The target was a fungal-type protein kinase domain-containing protein from Agaricomycetidae: MVVLNQEQKPVLIADIKDDRWANEPDKLLRADTQMCQRYDQMLPNCPIPRLYGLSLLGTSLRVYCGDKVTGEITPHFVGRPNVDRILPPDFLDGQWDLDILSLDGLKKMQEIIAYIKAEAANVVEQ

The starting binder was a 91-residue minibinder: QPLFYAVPNEDDEDPPPPFSNPDEERAFRLAGLEVWKEEVLRNAPPEDRAYVLAQFARAEARLRSSPPIGLFLRRGGRVIVVPLDLLVLPQ

The two are predicted to dock like this:
Amino acid sequence: MVVLNQEQKPVLIADIKDDRWANEPDKLLRADTQMCQRYDQMLPNCPIPRLYGLSLLGTSLRVYCGDKVTGEITPHFVGRPNVDRILPPDFLDGQWDLDILSLDGLKKMQEIIAYIKAEAANVVEQ
Amino acid sequence: QPLFYAVPNEDDEDPPPPFSNPDEERAFRLAGLEVWKEEVLRNAPPEDRAYVLAQFARAEARLRSSPPIGLFLRRGGRVIVVPLDLLVLPQ
């Protein structure tokens, strides 16, 4: 899902996958790769200083942030090792560490949306 | 006034079912919001329960008055609804 402002500019990215993705290193790499592809497409057109991205594997959340000024995306992309097509069993393990069913998950969501609303209001007023 | 529009990704998994009418959609979203509320309350420290209850009461009221942009998440056969409008606080 992509959230757009009234000028059809991206202000939030959300990639939603089934919770079974969290158990497979190849799917974790695929989830990270797809998020990075979304940022390549959308960060240049983001009208606010930061473009947040939500990668959800069921209720396990990884928060991404793209900086419009620098073009940097965090967390940084971790590519497949060149030596072998088989990924280590712990590849990207623990990287979807925010539980949206937790108080911390709720507060993080509130923080992100408050930021987007505040910055989108500044764009409209200009 | 809605400031935002949601466009689904073609590769998003487990989308909500098509709704026959707005009342069915509202009921589905309220049920999913209740699931999220119950889980957050279960995980929250006792000192934070009043804060959580107040946030979800606000979210429920908004959801009853207008259909928000939201996330539909699935875990263990349960649908969890995260309405993005809940998270939009007054400035």
């Amino acid at each position: 899902m992509v959230v757009l402002n009234q000028e059809q500019k991206p202000v939030l990215i959300a990639d939603i996958k089934d919770d079974r993705w969290a158990n497979e290193p190849d799917k974790l790499l695929r989830a990270d790769t797809q998020m990075c592809q979304r940022y390549d497409q959308m960060l240049p057109n983001c009208p606010i200083p930061r473009l947040y991205g939500l990668s959800l594997l069921g209720t396990s959340l990884r928060v991404y942030c793209g900086d419009k000024v620098t073009g940097e995306i965090t967390p940084h992309f971790v590519g497949r090792p060149n030596v072998d097509r088989i990924l280590p069993p712990d590849f990207l393990d623990g990287q979807w560490d925010l539980d949206i069913l937790s108080l911390d998950g709720l507060k993080k969501m509130q923080e992100i949306i408050a930021y987007i609303k505040a910055e989108a209001a500044n764009v409209v007023e200009q | 006034q809605p400031l935002f529009y949601a466009v689904p990704n073609e590769d998003d998994e487990d989308p909500p079912p098509p709704f026959s009418n707005p009342d069915e959609e509202r009921a589905f979203r309220l049920a999913g919001l209740e699931v999220w509320k119950e889980e957050v309350l279960r995980n929250a420290p006792p000192e934070d329960r009043a804060y959580v209850l107040a946030q979800f009461a606000r979210a429920e009221a908004r959801l009853r008055s207008s259909p928000p942009i939201g996330l539909f998440l699935r875990r263990g056969g349960r649908v969890i609804v995260v309405p993005l409008d809940l998270l939009v606080l007054p400035q």

The site combined exposed strand edges around target Val2, Leu4 and Ile16, a charged patch at target Asp15, Lys17, Asp18 and Arg38, and nonpolar surfaces on the target's Ile100–Leu101 loop and following helix. No experimental measurements were used, so all structures and binding effects here are computational predictions. Residues belong to the binder unless assigned to the target.

## Mutant 1

With Phe72Ala, the modelled interface deteriorated sharply. Phe72, on the second strand, had only grazed target Ile16, and alanine made no lasting contact. So small a loss hardly explained the result; the ring may have supported the binder's own fold.

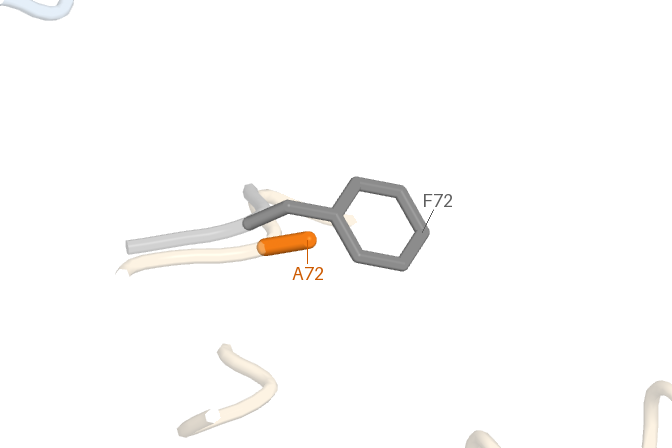
Phe72Ala, with no target residue near enough to draw; close-ups show old side chains in gray, new ones in orange and target residues in blue. Dashes in these pictures mark polar contacts in a single prediction; some don't hold up in repeat predictions, and the text doesn't count them.

## Mutant 2

Glu13Arg lowered predicted affinity. This loop glutamate had paired its backbone with target Ile16, rested against target Lys17, and hydrogen-bonded to target Trp21 and the target's Asp18 backbone. Arginine held none of these, perhaps because a positive charge suited the neighbouring lysine poorly.

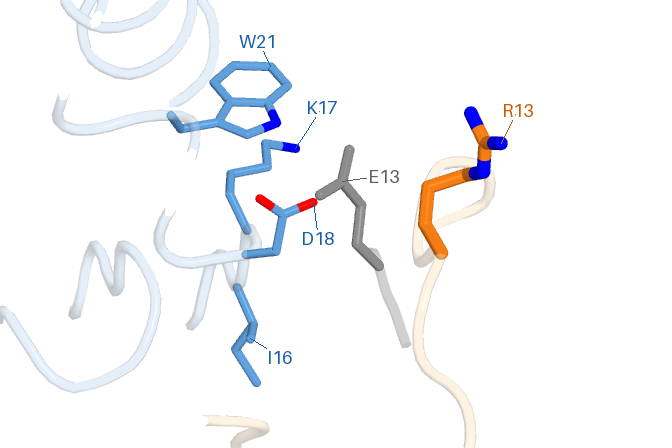
Glu13Arg with target Ile16, Lys17, Asp18 and Trp21.

## Mutant 3

Gly70Ala came out ahead in the prediction and became the working design. Both residues merely brushed target Met1, so contacts offered no explanation. Alanine, being less flexible than glycine, may have steadied the second strand.

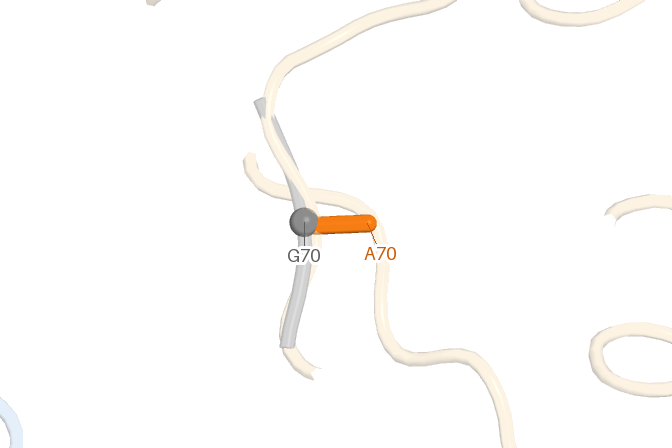
Gly70Ala, with no target residue within drawing range.

## Mutant 4

Leu73Val was expected to reduce affinity. From the second strand, leucine had reached target Ile16, Leu56 and Ile100. Valine kept only the last, lying instead against target Gly58 and Thr59. The shorter side chain probably left this hydrophobic patch underfilled.

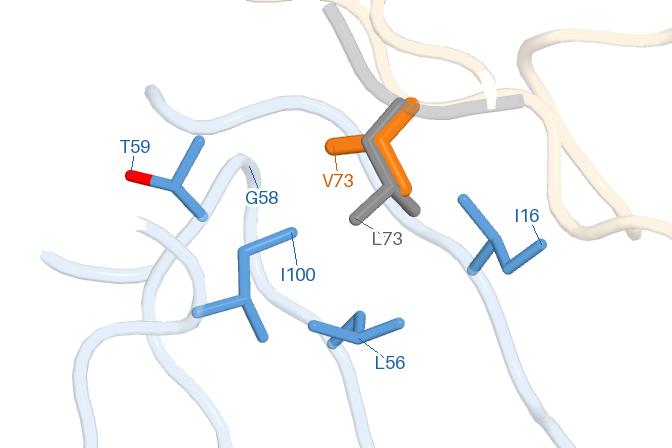
Leu73Val with target Ile16, Leu56, Gly58, Thr59 and Ile100.

## Mutant 5

Phe4Ile + Tyr51Gln + Ile80Leu fell far behind in the prediction. Phe4, in the opening loop, had covered target Val3, Asn5, Val11 and Ala120, whereas isoleucine reached only the valine at target position 3. On the second helix, Gln51 lost tyrosine's hydrogen bond to target Gln110, and residue 80 shifted from target Leu101 to Thr59. The shrunken packing at position 4 was a plausible cause, though not isolated.

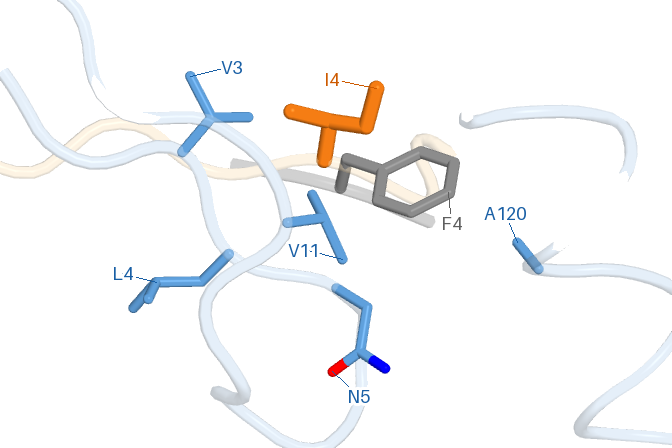
Phe4Ile with target Val3, Leu4, Asn5, Val11 and Ala120.

## Mutant 6

Predicted affinity was much lower for Glu13Arg + Glu39Asp + Leu71Phe. Arginine retained the backbone pairing this time but lost the hydrogen bonds to target Asp18 and Trp21. Asp39 still touched target Leu101, and Phe71 turned glancing contacts into packing against target Met1, Ala14, Ile16, Leu54 and Leu56. That added burial did not rescue a mutant containing an already unfavourable substitution.

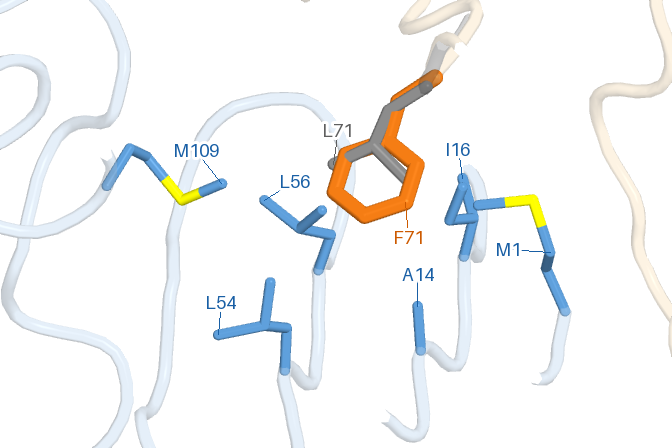
Leu71Phe with target Met1, Ala14, Ile16, Leu54, Leu56 and Met109.

## Mutant 7

The modelled interface deteriorated with Trp36Leu. Tryptophan, on the first helix, had hydrogen-bonded to the target's Ile100 backbone and leaned on target Leu101 and Leu106. Leucine scarcely reached target Leu101, suggesting that hydrophobicity without a ring's reach was insufficient here.

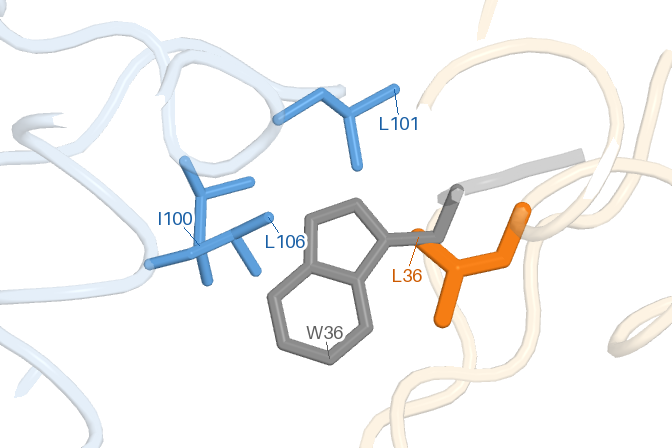
Trp36Leu with target Ile100, Leu101 and Leu106.

## Mutant 8

Leu3Pro + Asp14Asn + Gln55Glu was expected to enhance affinity, and all three substitutions entered the working design. Pro3 preserved the backbone pairing with target Gln6, and Glu55 the hydrogen bond to target Gln110. Asn14 removed a negative charge close to target Asp18, while Arg75 gained a salt bridge to target Asp99. Better electrostatics may have helped, but no substitution was tested alone.

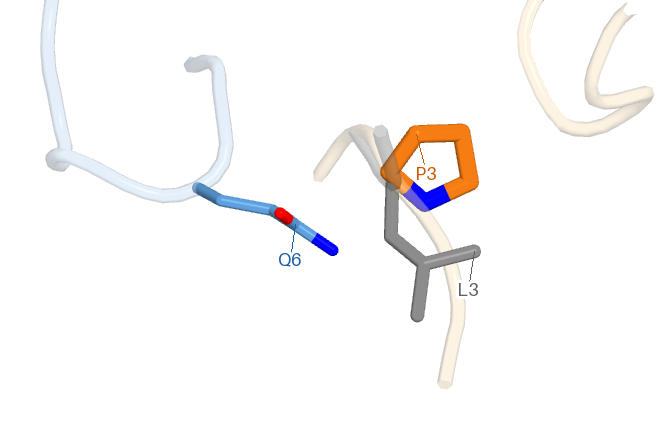
Leu3Pro with target Gln6.

## Mutant 9

With Pro3Gly + Trp36Tyr + Leu87Asn, the modelled interface improved, and this became the working design. Gly3 gave up the pairing with target Gln6. Tyr36 kept target Leu101 but lost tryptophan's other contacts, and residue 87 stayed off the interface. Elsewhere, Pro2 settled against target Ala120 and Ala121, and Leu89 against target Gln6. Glycine's flexibility may have let the amino terminus reposition, although the credit could not be divided.

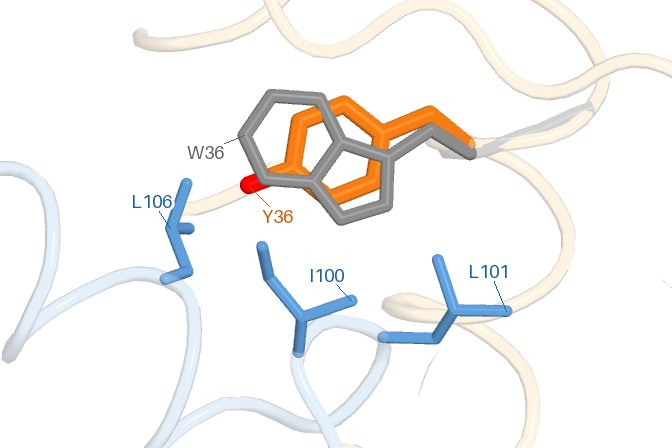
Trp36Tyr with target Ile100, Leu101 and Leu106.

## Mutant 10

Glu13His + Leu73Ala + Leu86Asp came out far behind in the prediction. Histidine kept much of the loop's network but exchanged the hydrogen bond to target Trp21 for packing. Ala73 largely vacated its hydrophobic patch, and Asp86 lost leucine's hold on target Ile113 and Lys117. Removing two nonpolar contacts together probably contributed.

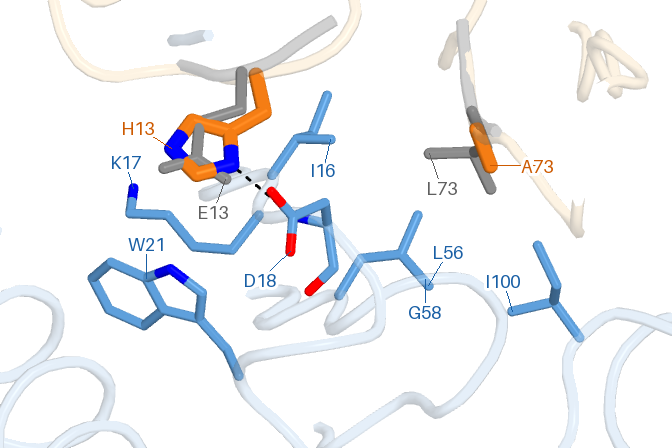
Glu13His and Leu73Ala with target Ile16, Lys17, Asp18, Trp21, Leu56, Gly58 and Ile100.

## Mutant 11

Glu13Leu + Val40Glu + Tyr51His was expected to reduce affinity greatly. Leu13 kept the backbone pairing but not the hydrogen bonds to target Asp18 and Trp21. Glu40 lost a backbone bond to target Leu101 and placed a charge against target Leu101 and Leu106. His51 let go of target Leu103 and Gln110. Any of these could have mattered.

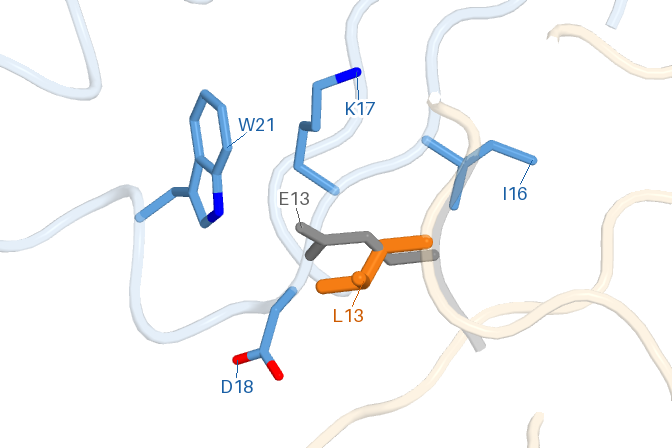
Glu13Leu with target Ile16, Lys17, Asp18 and Trp21.

## Mutant 12

Phe4Leu + Asp12Glu + Leu71Arg made the modelled interface deteriorate severely. Leu4 no longer reached target Val11, Ile116 or Ala120, echoing the earlier isoleucine. Glu12 lost aspartate's hydrogen bond to the target's Ile16 backbone. Arg71 brought a charge against target Met1 and Ile16, likely a poor match for nonpolar surroundings.

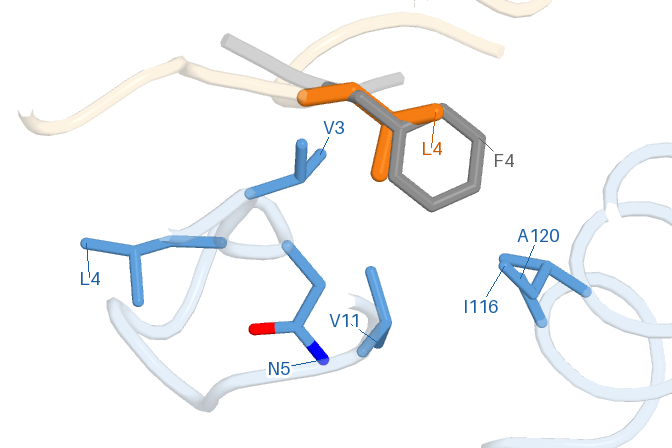
Phe4Leu with target Val3, Leu4, Asn5, Val11, Ile116 and Ala120.

## Mutant 13

For Glu39Leu + Val82Tyr + Leu89Tyr, predicted affinity was lower. Residues 39 and 89 kept their partners, target Leu101 and Gln6, while Tyr82 on the third strand added target Met109 to its contact with target Ile100. However, Val40 lost its backbone bond to target Leu101, hinting that the added bulk disturbed the fit.

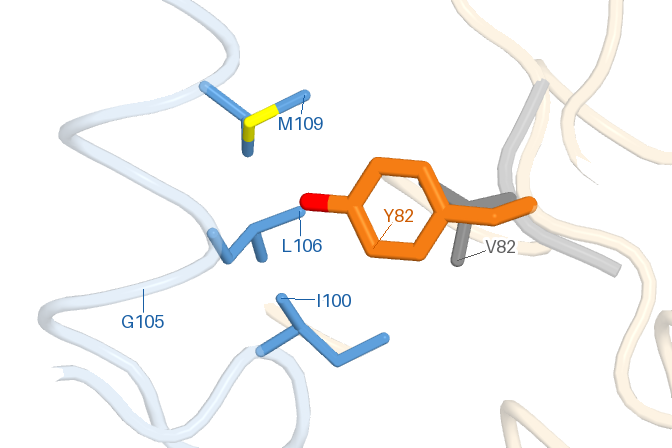
Val82Tyr with target Ile100, Gly105, Leu106 and Met109.

## Mutant 14

Leu84Trp left predicted affinity essentially unchanged and was not kept. This loop leucine had touched target Ile113; tryptophan also reached target Met1, Val3, Leu12, Leu54 and Met109. Losses elsewhere, including Leu73's packing against target Ile16, may have offset the extra burial.

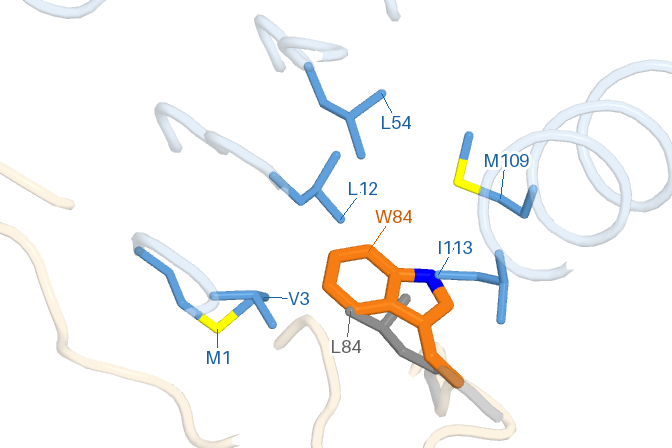
Leu84Trp with target Met1, Val3, Leu12, Leu54, Met109 and Ile113.

## Mutant 15

Glu39Asp + Tyr51Leu + Leu86Gly came out behind in the prediction. Asp39 stayed against target Leu101, but Leu51 lost tyrosine's contacts, and Gly86 only skimmed target Ile113 and Lys117. Neighbouring Asp85 also lost its salt bridge to that lysine, suggesting a loosened carboxy-terminal loop.

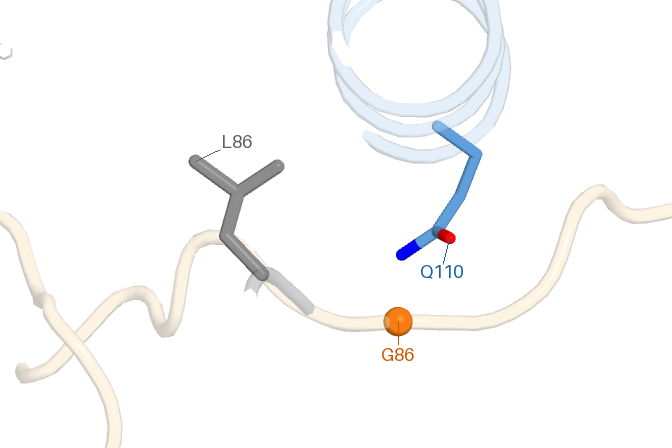
Leu86Gly with target Gln110, the old binder superimposed on the new pose.

## Mutant 16

Tyr5Phe + Asp11Glu + Tyr51Asn drew level in the prediction and was not adopted. Phe5 preserved the strand pairing with target Leu4 and added contact with target Gln8. Glu11 kept the salt bridge to target Arg38, losing both the bridge to target Lys17 and the repulsion from target Asp15. Asn51 made no lasting contact, so Tyr51 was either dispensable or compensated for.

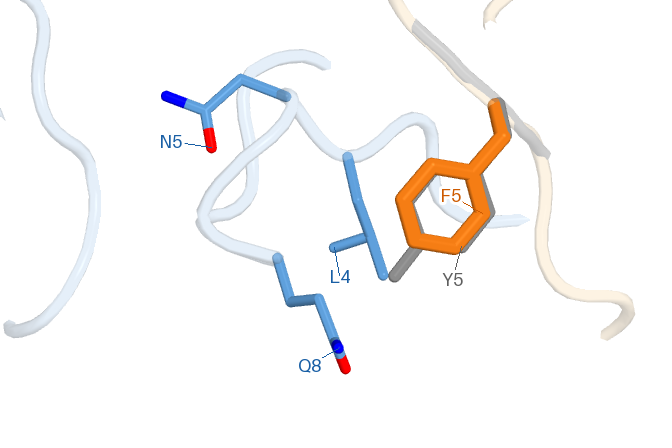
Tyr5Phe with target Leu4, Asn5 and Gln8.

## The final design

Mutant 9 was the best overall, far ahead of the start in the prediction and with a confidently modelled interface. Its net substitutions were Leu3Gly + Asp14Asn + Trp36Tyr + Gln55Glu + Gly70Ala + Leu87Asn.

Its sequence was: QPGFYAVPNEDDENPPPPFSNPDEERAFRLAGLEVYKEEVLRNAPPEDRAYVLAEFARAEARLRSSPPIALFLRRGGRVIVVPLDLNVLPQ

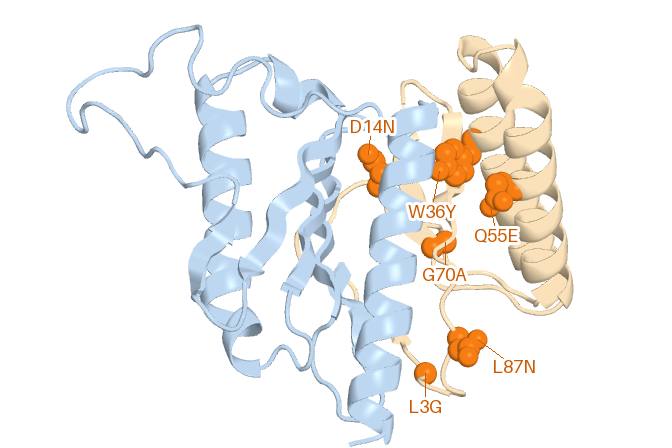
The final complex, with the target pale blue, the binder pale orange and side chains differing from the start as orange spheres.

The predictions favoured backbone pairing from binder positions 5 and 7 to target Leu4 and Val2, and a loop offering acids at 11 and 13 to target Lys17, Arg38 and Trp21. Glu13 was preferred over arginine, and a neutral residue at 14 plausibly suited nearby target Asp18.

Nonpolar anchoring appeared to call for leucine's reach at 73 and an aromatic ring at 36, beside target Leu101. Evidence from combined substitutions also favoured phenylalanine at 4 and leucine at 86, while alanine at 70 and phenylalanine at 72 probably served the fold. The predictions argued against shrinking these anchors and, less directly, against charges at 40 or 71. Extra bulk at 71, 82 or 84 added contacts, but no mutant carrying it had higher predicted affinity.